The starting design is a 69-residue helical minibinder that rests its first and third helices against the Immunity protein Imm33 domain-containing protein from Christensenella.

Target sequence: MEQQKIYFRDLKIRTDLQVKNPDCGCVVSDRISVDGYEIGIMYRDFPIPGTMDSGWVFLAGDEDTTYMNTPGNTAAFPLSTICSYDPAVLPFLDADYETAFIREKNGKFAKAGHFFDEE

Starting binder sequence: MALRMREASAGLRKAKKAVRKYVAAHPGVDLSKVSIDELLRWFEENVPGFDEEPFRNHLELAREIFRPR

Structure prediction before any mutation:
């Protein structure tokens, strides 16, 4: 049942979620923040030392290389924003660096292999 | 999905890796005071496979989340 999308402009920040580092920043695709798509994949890169970077990136799953390389198609947000949007991400926020997770049919994320193994 | 998304995100991941190399080579650096052009010149000399235009675009985005509190 497709109810309705939630857009970041309408989003209420949930202070009850116990986000450990709510002010740390993450990158979010405009597919999610502007177009209201559900998070389909998320990954954690190494953060930049000395900054607010959490290392997290959240994508809808339909972005191609051109979309991702266009600077207006992604933006930075606090972790509290993305957690309020989709609380299903919460159990994974302490994941090791260089891990990736894909949303399964049941709506929960599961660890994905081979995302970081191109080295 | 994972393989396609690995390819789609590669530019962002490469740009961030380059910034991490810069910070490792410059202990204590305040990235908010380093120009994008200075980063790009350093990457040209120090990062294999450097490609200026995609890196510039990603660095401007990444700079927003790399600022100190």
């Amino acid at each position: 049942m497709e109810q309705q999308k939630i857009y970041f402009r309408d989003l209420k920040i949930r202070t009850d979620l116990q986000v450990k580092n709510p002010d740390c920043g993450c990158v979010v695709s405009d597919r999610i923040s502007v177009d209201g798509y559900e998070i389909g994949i998320m990954y954690r890169d190494f953060p930049i030392p000395g900054t607010m970077d959490s290392g997290w990136v959240f994508l809808a799953g339909d972005e191609d290389t051109t979309y991702m390389n266009t600077p207006g198609n992604t933006a930075a947000f606090p972790l509290s924003t993305i957690c309020s949007y989709d609380p299903a991400v919460l159990p994974f926020l302490d994941a090791d660096y260089e891990t990736a997770f894909i949303r399964e049919k049941n709506g929960k994320f599961a660890k994905a292999g081979h995302f970081f193994d191109e080295e | 999905m994972a393989l396609r998304m690995r390819e789609a995100s590669a530019g962002l991941r490469k740009a961030k890796k380059a910034v991490r190399k810069y910070v490792a080579a410059h202990p204590g650096v305040d990235l908010s005071k380093v120009s994008i052009d200075e980063l790009l010149r350093w990457f040209e000399e120090n990062v294999p496979g450097f490609d200026e235009e995609p890196f510039r675009n990603h660095l401007e985005l990444a700079r927003e989340i790399f600022r100190p509190r």

All structures and binding effects described here are computed rather than measured, and could be mistaken.

Along helix 1, binder M5, S9 and L12 lie against a surface that includes target I41, Y43, V57 and L59. Binder K16 and R20 then form salt bridges with target D53 and D45, respectively, while binder V19 and V23 meet I48 and P49 in the same target loop. Helix 3 runs past target N69, P71 and T74 to A76, and reaches that loop through binder I65 and F66. This is the first working design, and a mutant replaces it only if predicted to bind better.

## Mutant 1: E7->N and I65->T

With E7->N and I65->T in place, the binder is predicted to bind the target about as well as before. Position 7 only grazes target T65 in either form. At binder position 65, the smaller, more polar threonine stays against target D53 but loses the backbone hydrogen bond to it and the contact with target A76. These losses carry no evident net cost, and neither mutation is kept.

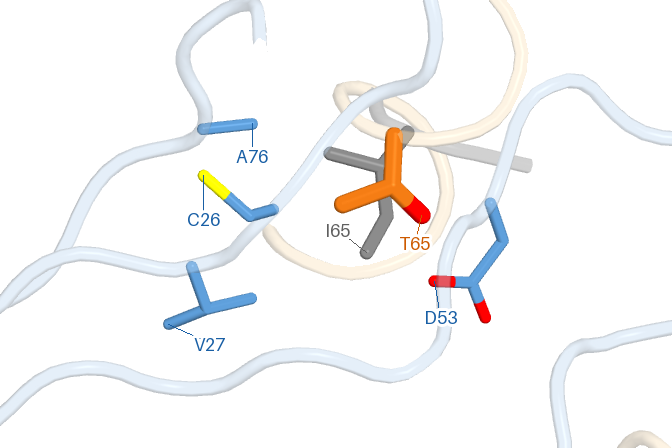
Binder I65->T beside target C26, V27, D53 and A76, with the old side chain in gray, the new one in orange and target residues in blue. Throughout, dashed lines are the polar contacts of just the one model drawn; the text goes by what most predictions agree on, which may be fewer bonds.

## Mutant 2: S9->T and K16->R

For S9->T with K16->R, the predicted result is parity with the working design. Threonine meets target Y43 as serine does. Arginine keeps lysine's bonds to target D53 and the F46 backbone, and trades contact with target I48 for a salt bridge to D45. The exchange may be roughly even, and the working design stands.

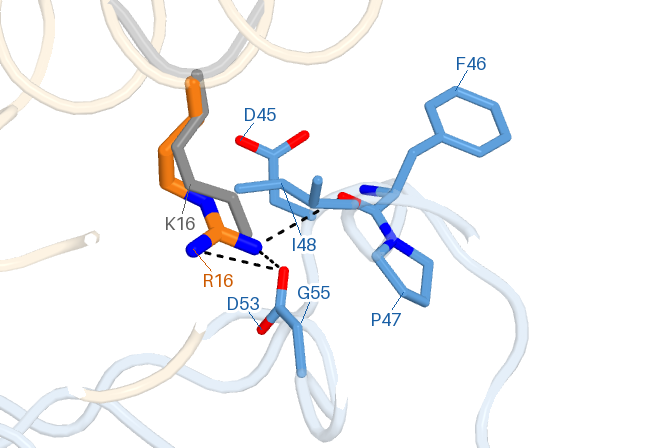
Binder K16->R among target D45, F46, I48 and D53.

## Mutant 3: R4->Y and R6->K

For the mutant carrying R4->Y and R6->K, modelled binding persists almost unchanged. Tyrosine lies along target D62 to D64, and the hydrogen bond from position 4 moves from the backbone of target G61 to that of E63. Lysine stays against target F115 while switching backbone partners from H114 to D117. Both sites seem to accept alternative arrangements, and neither mutation is retained.

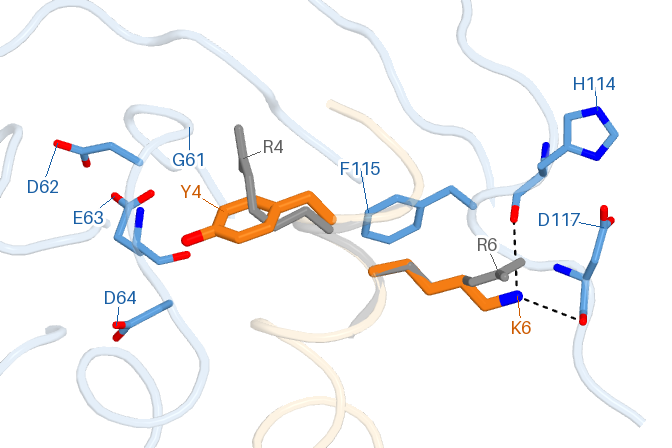
Binder R4->Y and R6->K with target G61 to D64, H114, F115 and D117.

## Mutant 4: K16->M and R67->D

Modelled together, K16->M and R67->D appear to leave binding unaffected. Methionine gives up lysine's polar bonds, aspartate makes no lasting contact, and binder F66 leaves target I48. Meanwhile, binder E64 bonds to the backbone of target A76, and binder P68 meets target A76 and F77, which may compensate. The pair is not carried forward.

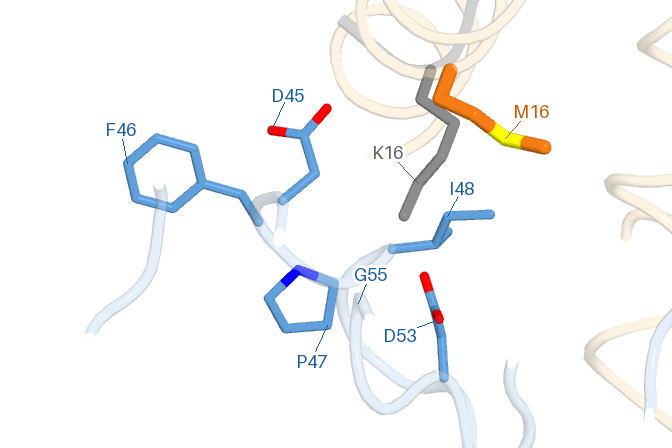
Binder K16->M near target D45, F46, I48 and D53.

## Mutant 5: A8->Y and R67->P

Predicted binding is impaired by A8->Y with R67->P. Alanine sits against target D64, whereas tyrosine reaches target I41, L59, G61 and E63, the patch used by binder M5. Binder M1 and M5 both lose contacts, suggesting that the ring crowds its neighbours. Proline gains a backbone hydrogen bond with target M52, but its own effect cannot be separated, and both mutations are dropped.

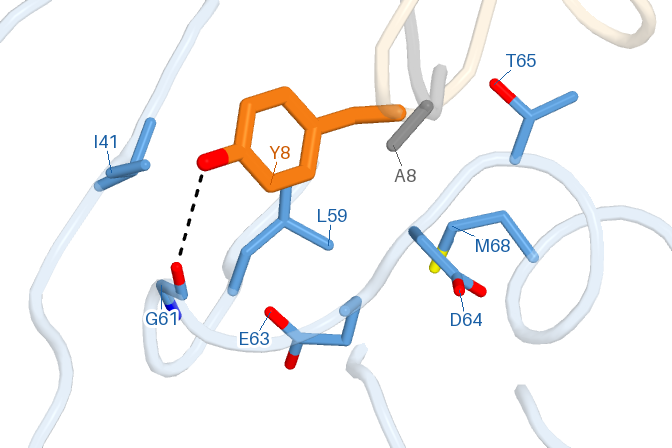
Binder A8->Y with target I41, L59, G61, E63 and D64.

## Mutant 6: R6->Y and K16->R

With R6->Y and K16->R, the binder's computed hold on the target is essentially unchanged. Tyrosine loses the bond to the target H114 backbone but spreads across target F115, F116 and E118, hydrogen bonding to the glutamate. Binder R16 again bridges target D45 and D53. The broader contact brings no apparent advantage, so the starting design remains.

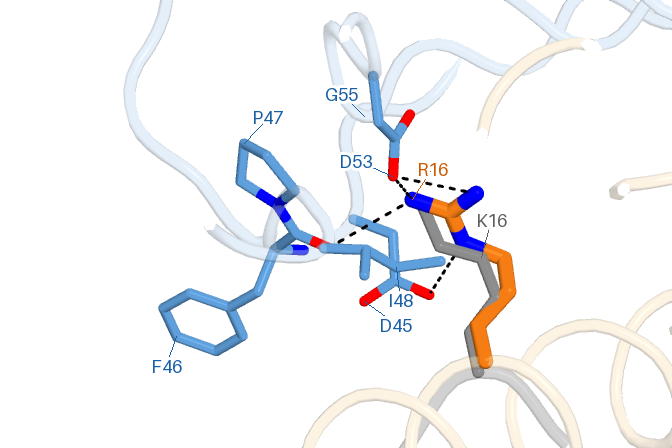
Binder K16->R beside target D45, F46 and D53.

## Mutant 7: K16->R

With K16->R alone, the binder is expected to bind much the same. The broad guanidinium group pairs with target D45 as well as D53, while lysine's contact with target I48 disappears. This mutant isolates the substitution and suggests that an added salt bridge need not pay, perhaps because pairing charges also strips them of water. It is not adopted here.

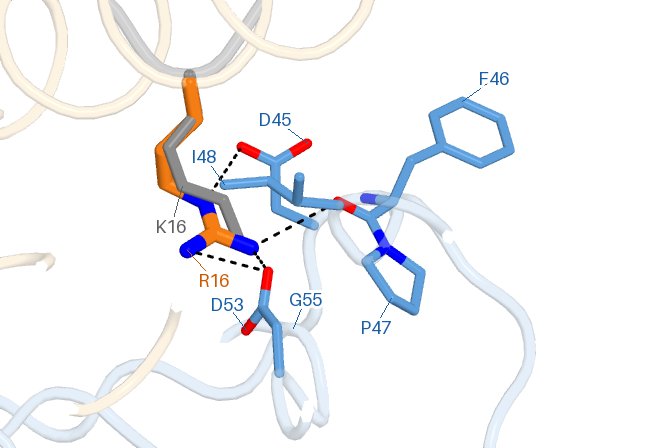
Binder K16->R against target D45 to I48, D53 and G55.

## Mutant 8: V23->L

For V23->L, the prediction is again parity with the working design. Leucine rests on target P49 just as valine does, so its extra carbon finds no new partner. Binder R20 loses contact with target I48, and binder M1 with target G61, without evident penalty. Valine stays.

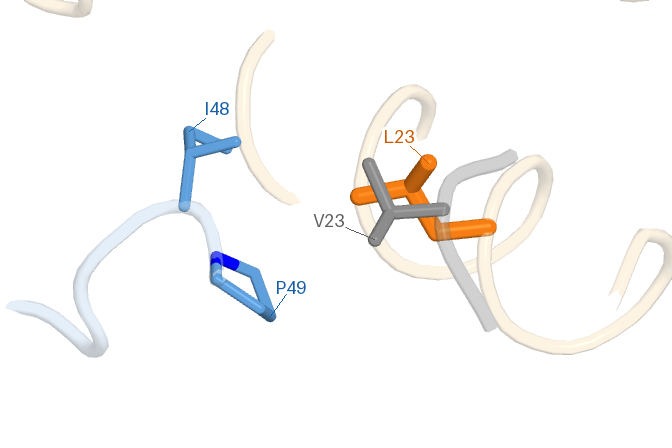
Binder V23->L next to target I48 and P49.

## Mutant 9: K16->R and P54->I

For the mutant combining K16->R and P54->I, predicted binding improves. Binder R16 makes its familiar bonds to target D45, F46 and D53. At position 54, proline has no sustained contact, whereas isoleucine reaches target N69.

Because K16->R alone is neutral, P54->I is the likely source of the gain. Isoleucine adds nonpolar surface, and removing proline may also let helix 3 settle differently. Both mutations enter the working design.

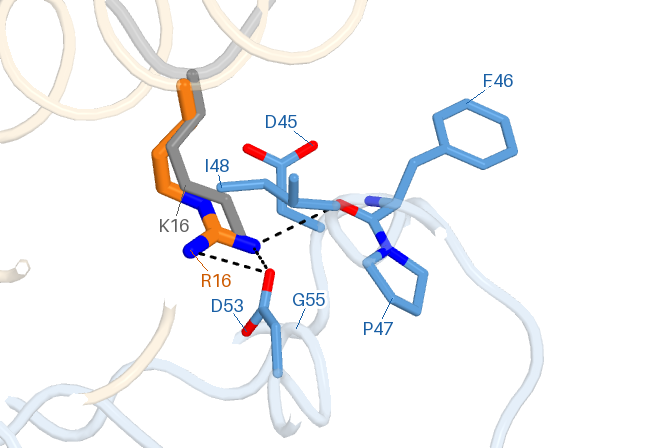
Binder K16->R with target D45, F46, I48 and D53.

## Mutant 10: R16->E and R20->Y

The modelled pair R16->E and R20->Y appears to impair binding. Both arginines lose their salt bridges and their hydrogen bonds to the target F46 backbone. Tyrosine lies along target F46 to P49, while glutamate only brushes target V27 and I48. Placing a negative charge near target D45 and D53 while removing positive ones is plausibly unfavorable, even though binder R13 takes over a bridge to target D45. The arginines are retained.

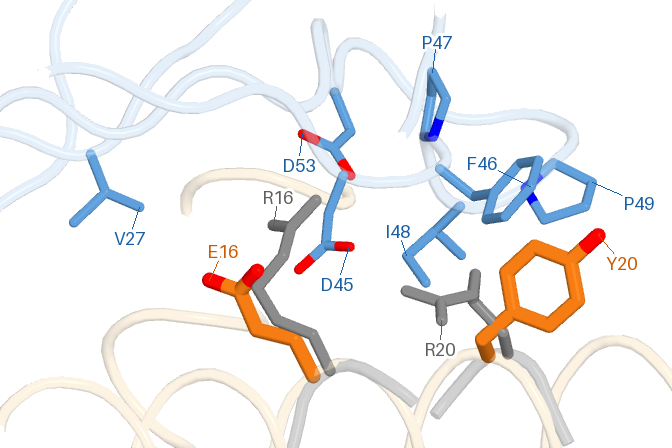
Binder R16->E and R20->Y with target V27, D45 to P49 and D53.

## Mutant 11: L12->I and R20->K

Computed binding is impaired in the mutant with L12->I and R20->K. Isoleucine, which branches closer to the backbone, contacts target V27 instead of V57. Lysine preserves the contacts at position 20, although binder R16 loses its hydrogen bond to target F46. Altered fit at position 12 is a reasonable explanation, but either conservative change could contribute, and neither is kept.

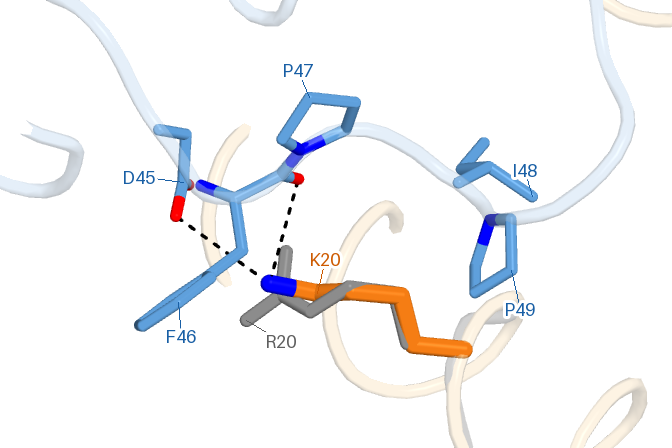
Binder R20->K alongside target D45 to P49.

## Mutant 12: R67->V

With R67->V, the binder's hold is expected to stay about the same. In the working design, binder R67 shares a backbone hydrogen bond with target M52, while valine has no persistent contact. This bond from the binder's tail apparently contributes little, and the mutation is set aside.

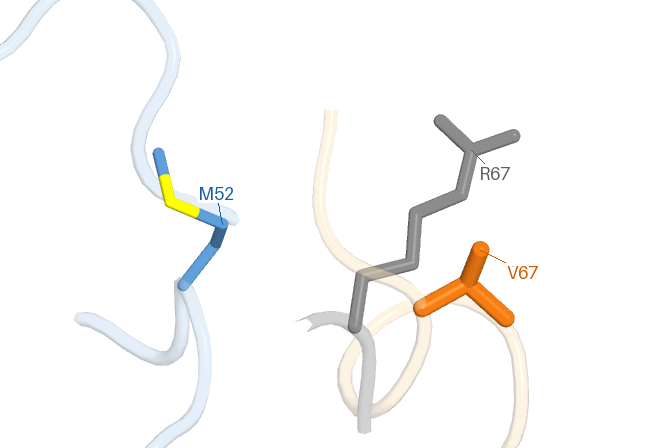
Binder R67->V near target M52.

## Mutant 13: N57->F and R69->Y

With N57->F and R69->Y in place, the binder is predicted to bind worse. Phenylalanine lies against target T70 and P71, but its side chain cannot reproduce asparagine's hydrogen bond to the target N69 backbone. Tyrosine keeps the contact with target M52, and binder I65 shifts from target A76 to G25. The lost bond may matter, though so may the tail's lost charge. Both mutations are discarded.

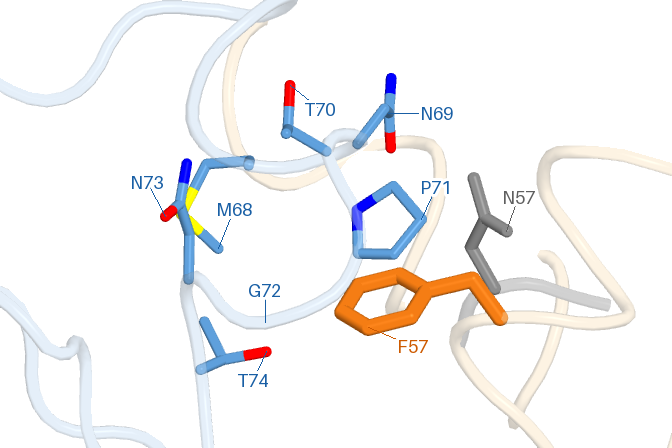
Binder N57->F beside target M68 to T74.

## Mutant 14: M1->Y and V19->L

For M1->Y with V19->L, the predicted result is a loss relative to the working design. Position 1 still meets target G61 and I102, and position 19 still meets target I48. Apart from binder M5 leaving target E63, the contacts offer little explanation. The pair is not retained.

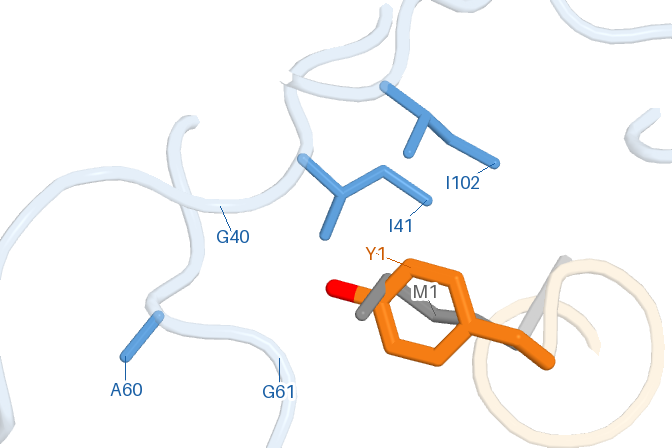
Binder M1->Y with target I41, G61 and I102.

## Mutant 15: L3->R and E64->P

For the mutant bearing L3->R and E64->P, computed binding improves. Leucine only skims target H114, whereas arginine lies against it and forms a hydrogen bond. Proline likewise turns a glancing contact with target A76 into a close one. Nearby, binder A2 gains target H114, and binder I65 gains target G25 and C26.

Proline often disrupts helices, but near the end of helix 3 it may help position the following residues. The credit cannot be divided, and both mutations join the working design.

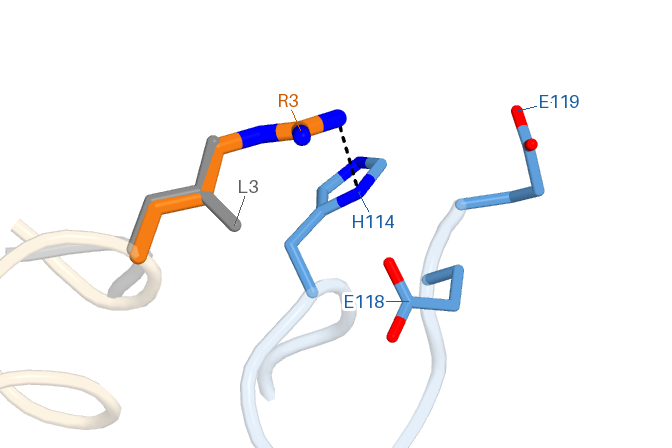
Binder L3->R near target H114, E118 and E119.

## Mutant 16: M5->E and L12->A

In the model, M5->E with L12->A appears to weaken binding. Methionine spans target I41, L59, G61 and E63, of which glutamate retains only I41. Alanine loses target V57 and scarcely reaches Y43. Together, the mutations likely uncover a hydrophobic surface and bring a negative charge near target E63. Neither is carried forward.

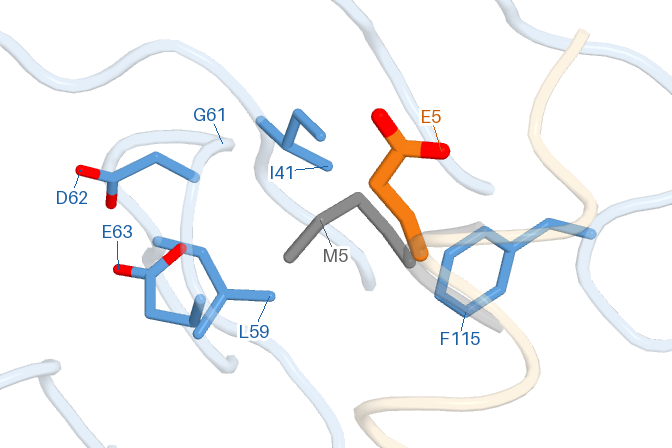
Binder M5->E among target I41, L59, G61 and E63.

## Mutant 17: S9->T

Predicted binding is unchanged by S9->T. Both side chains sit against target Y43, and the added methyl group gains no new partner. As in mutant 2, the site seems to accept either small hydroxyl residue. Serine remains.

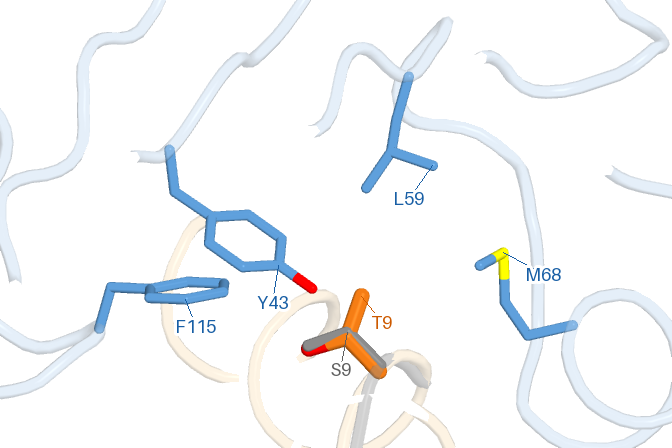
Binder S9->T with target Y43, L59, M68 and F115.

## Mutant 18: L61->A

In the L61->A mutant, the binder's modelled hold is stronger. Leucine lies against target G72 and T74 in the working design. Alanine gives up those contacts, and its backbone instead hydrogen bonds to that of target A76. The smaller side chain probably lets helix 3 approach this target strand more closely. Although binder M1 loses contact with target I41, the mutation is adopted.

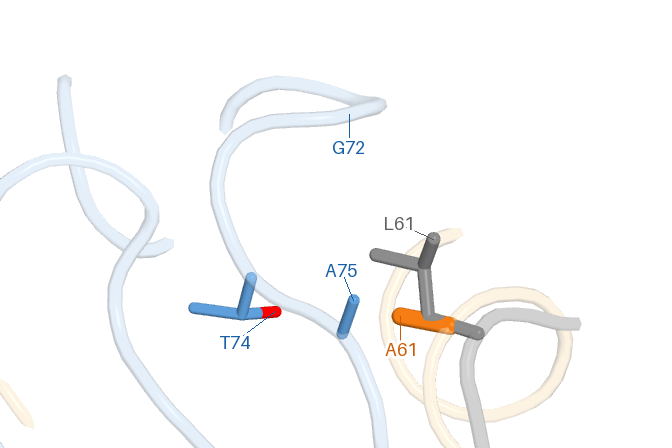
Binder L61->A beside target G72, T74 and A75.

## Mutant 19: R16->K and P68->K

With R16->K and P68->K in place, the binder is expected to bind about equally well. Lysine at position 16 keeps the bridge to target D53 and contacts I48, but loses the bonds to target D45 and F46. Position 68 remains only lightly in touch with target G50 to M52, and binder L12 gains target V27. Lysine and arginine again look interchangeable at position 16, and the working design stands.

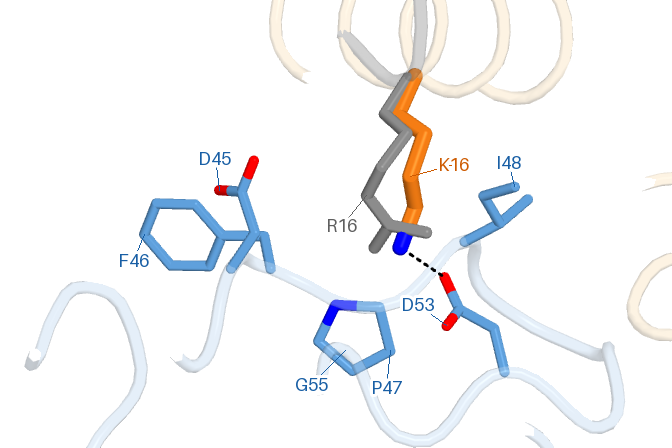
Binder R16->K among target D45, F46, I48 and D53.

## The resulting design and what the target favors

The best design is mutant 18, which carries L3->R, K16->R, P54->I, L61->A and E64->P. It is predicted to bind far better than the start, with a confidently modelled interface.

Final binder sequence: MARRMREASAGLRKARKAVRKYVAAHPGVDLSKVSIDELLRWFEENVPGFDEEIFRNHLEAARPIFRPR

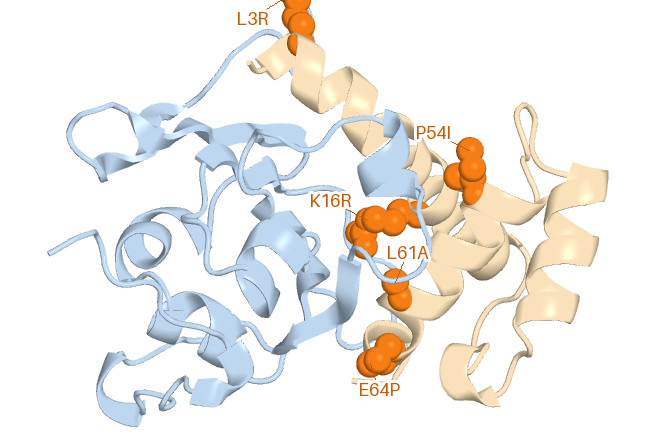
The whole final complex, with the target in pale blue, the binder in pale orange and side chains that differ from the start as orange spheres.

On helix 1, the predictions favor hydrophobic M5 and L12 over target I41, L59 and V57, with a small residue at position 8 and serine or threonine at position 9. They also favor positive charge facing target D45 and D53, supplied by binder R20 and either arginine or lysine at position 16, although methionine there is tolerated in one pairing. Valines at binder positions 19 and 23 suffice to cover target I48 and P49.

On helix 3, the predictions favor a close fit: binder I54 against target N69, binder N57 and H58 hydrogen bonding to that same residue, and a small A61 that permits backbone pairing with target A76. Binder I65 and F66 add nonpolar contact. Binder P64 is favored jointly with R3, although the contact between that arginine and target H114 does not persist in the final model.

The changes to avoid are inferred from paired mutations and are therefore less certain. They include acidic residues at binder positions 5 and 16, a shortened or differently branched side chain at 12, replacement of R20, and aromatic rings at 8 and 57. Bulkier residues at 1 and 19, and tyrosine at 69, also occur only in mutants predicted to bind worse. Across the series, side chains that suit the local shape and charge appear to matter more than simply adding contacts.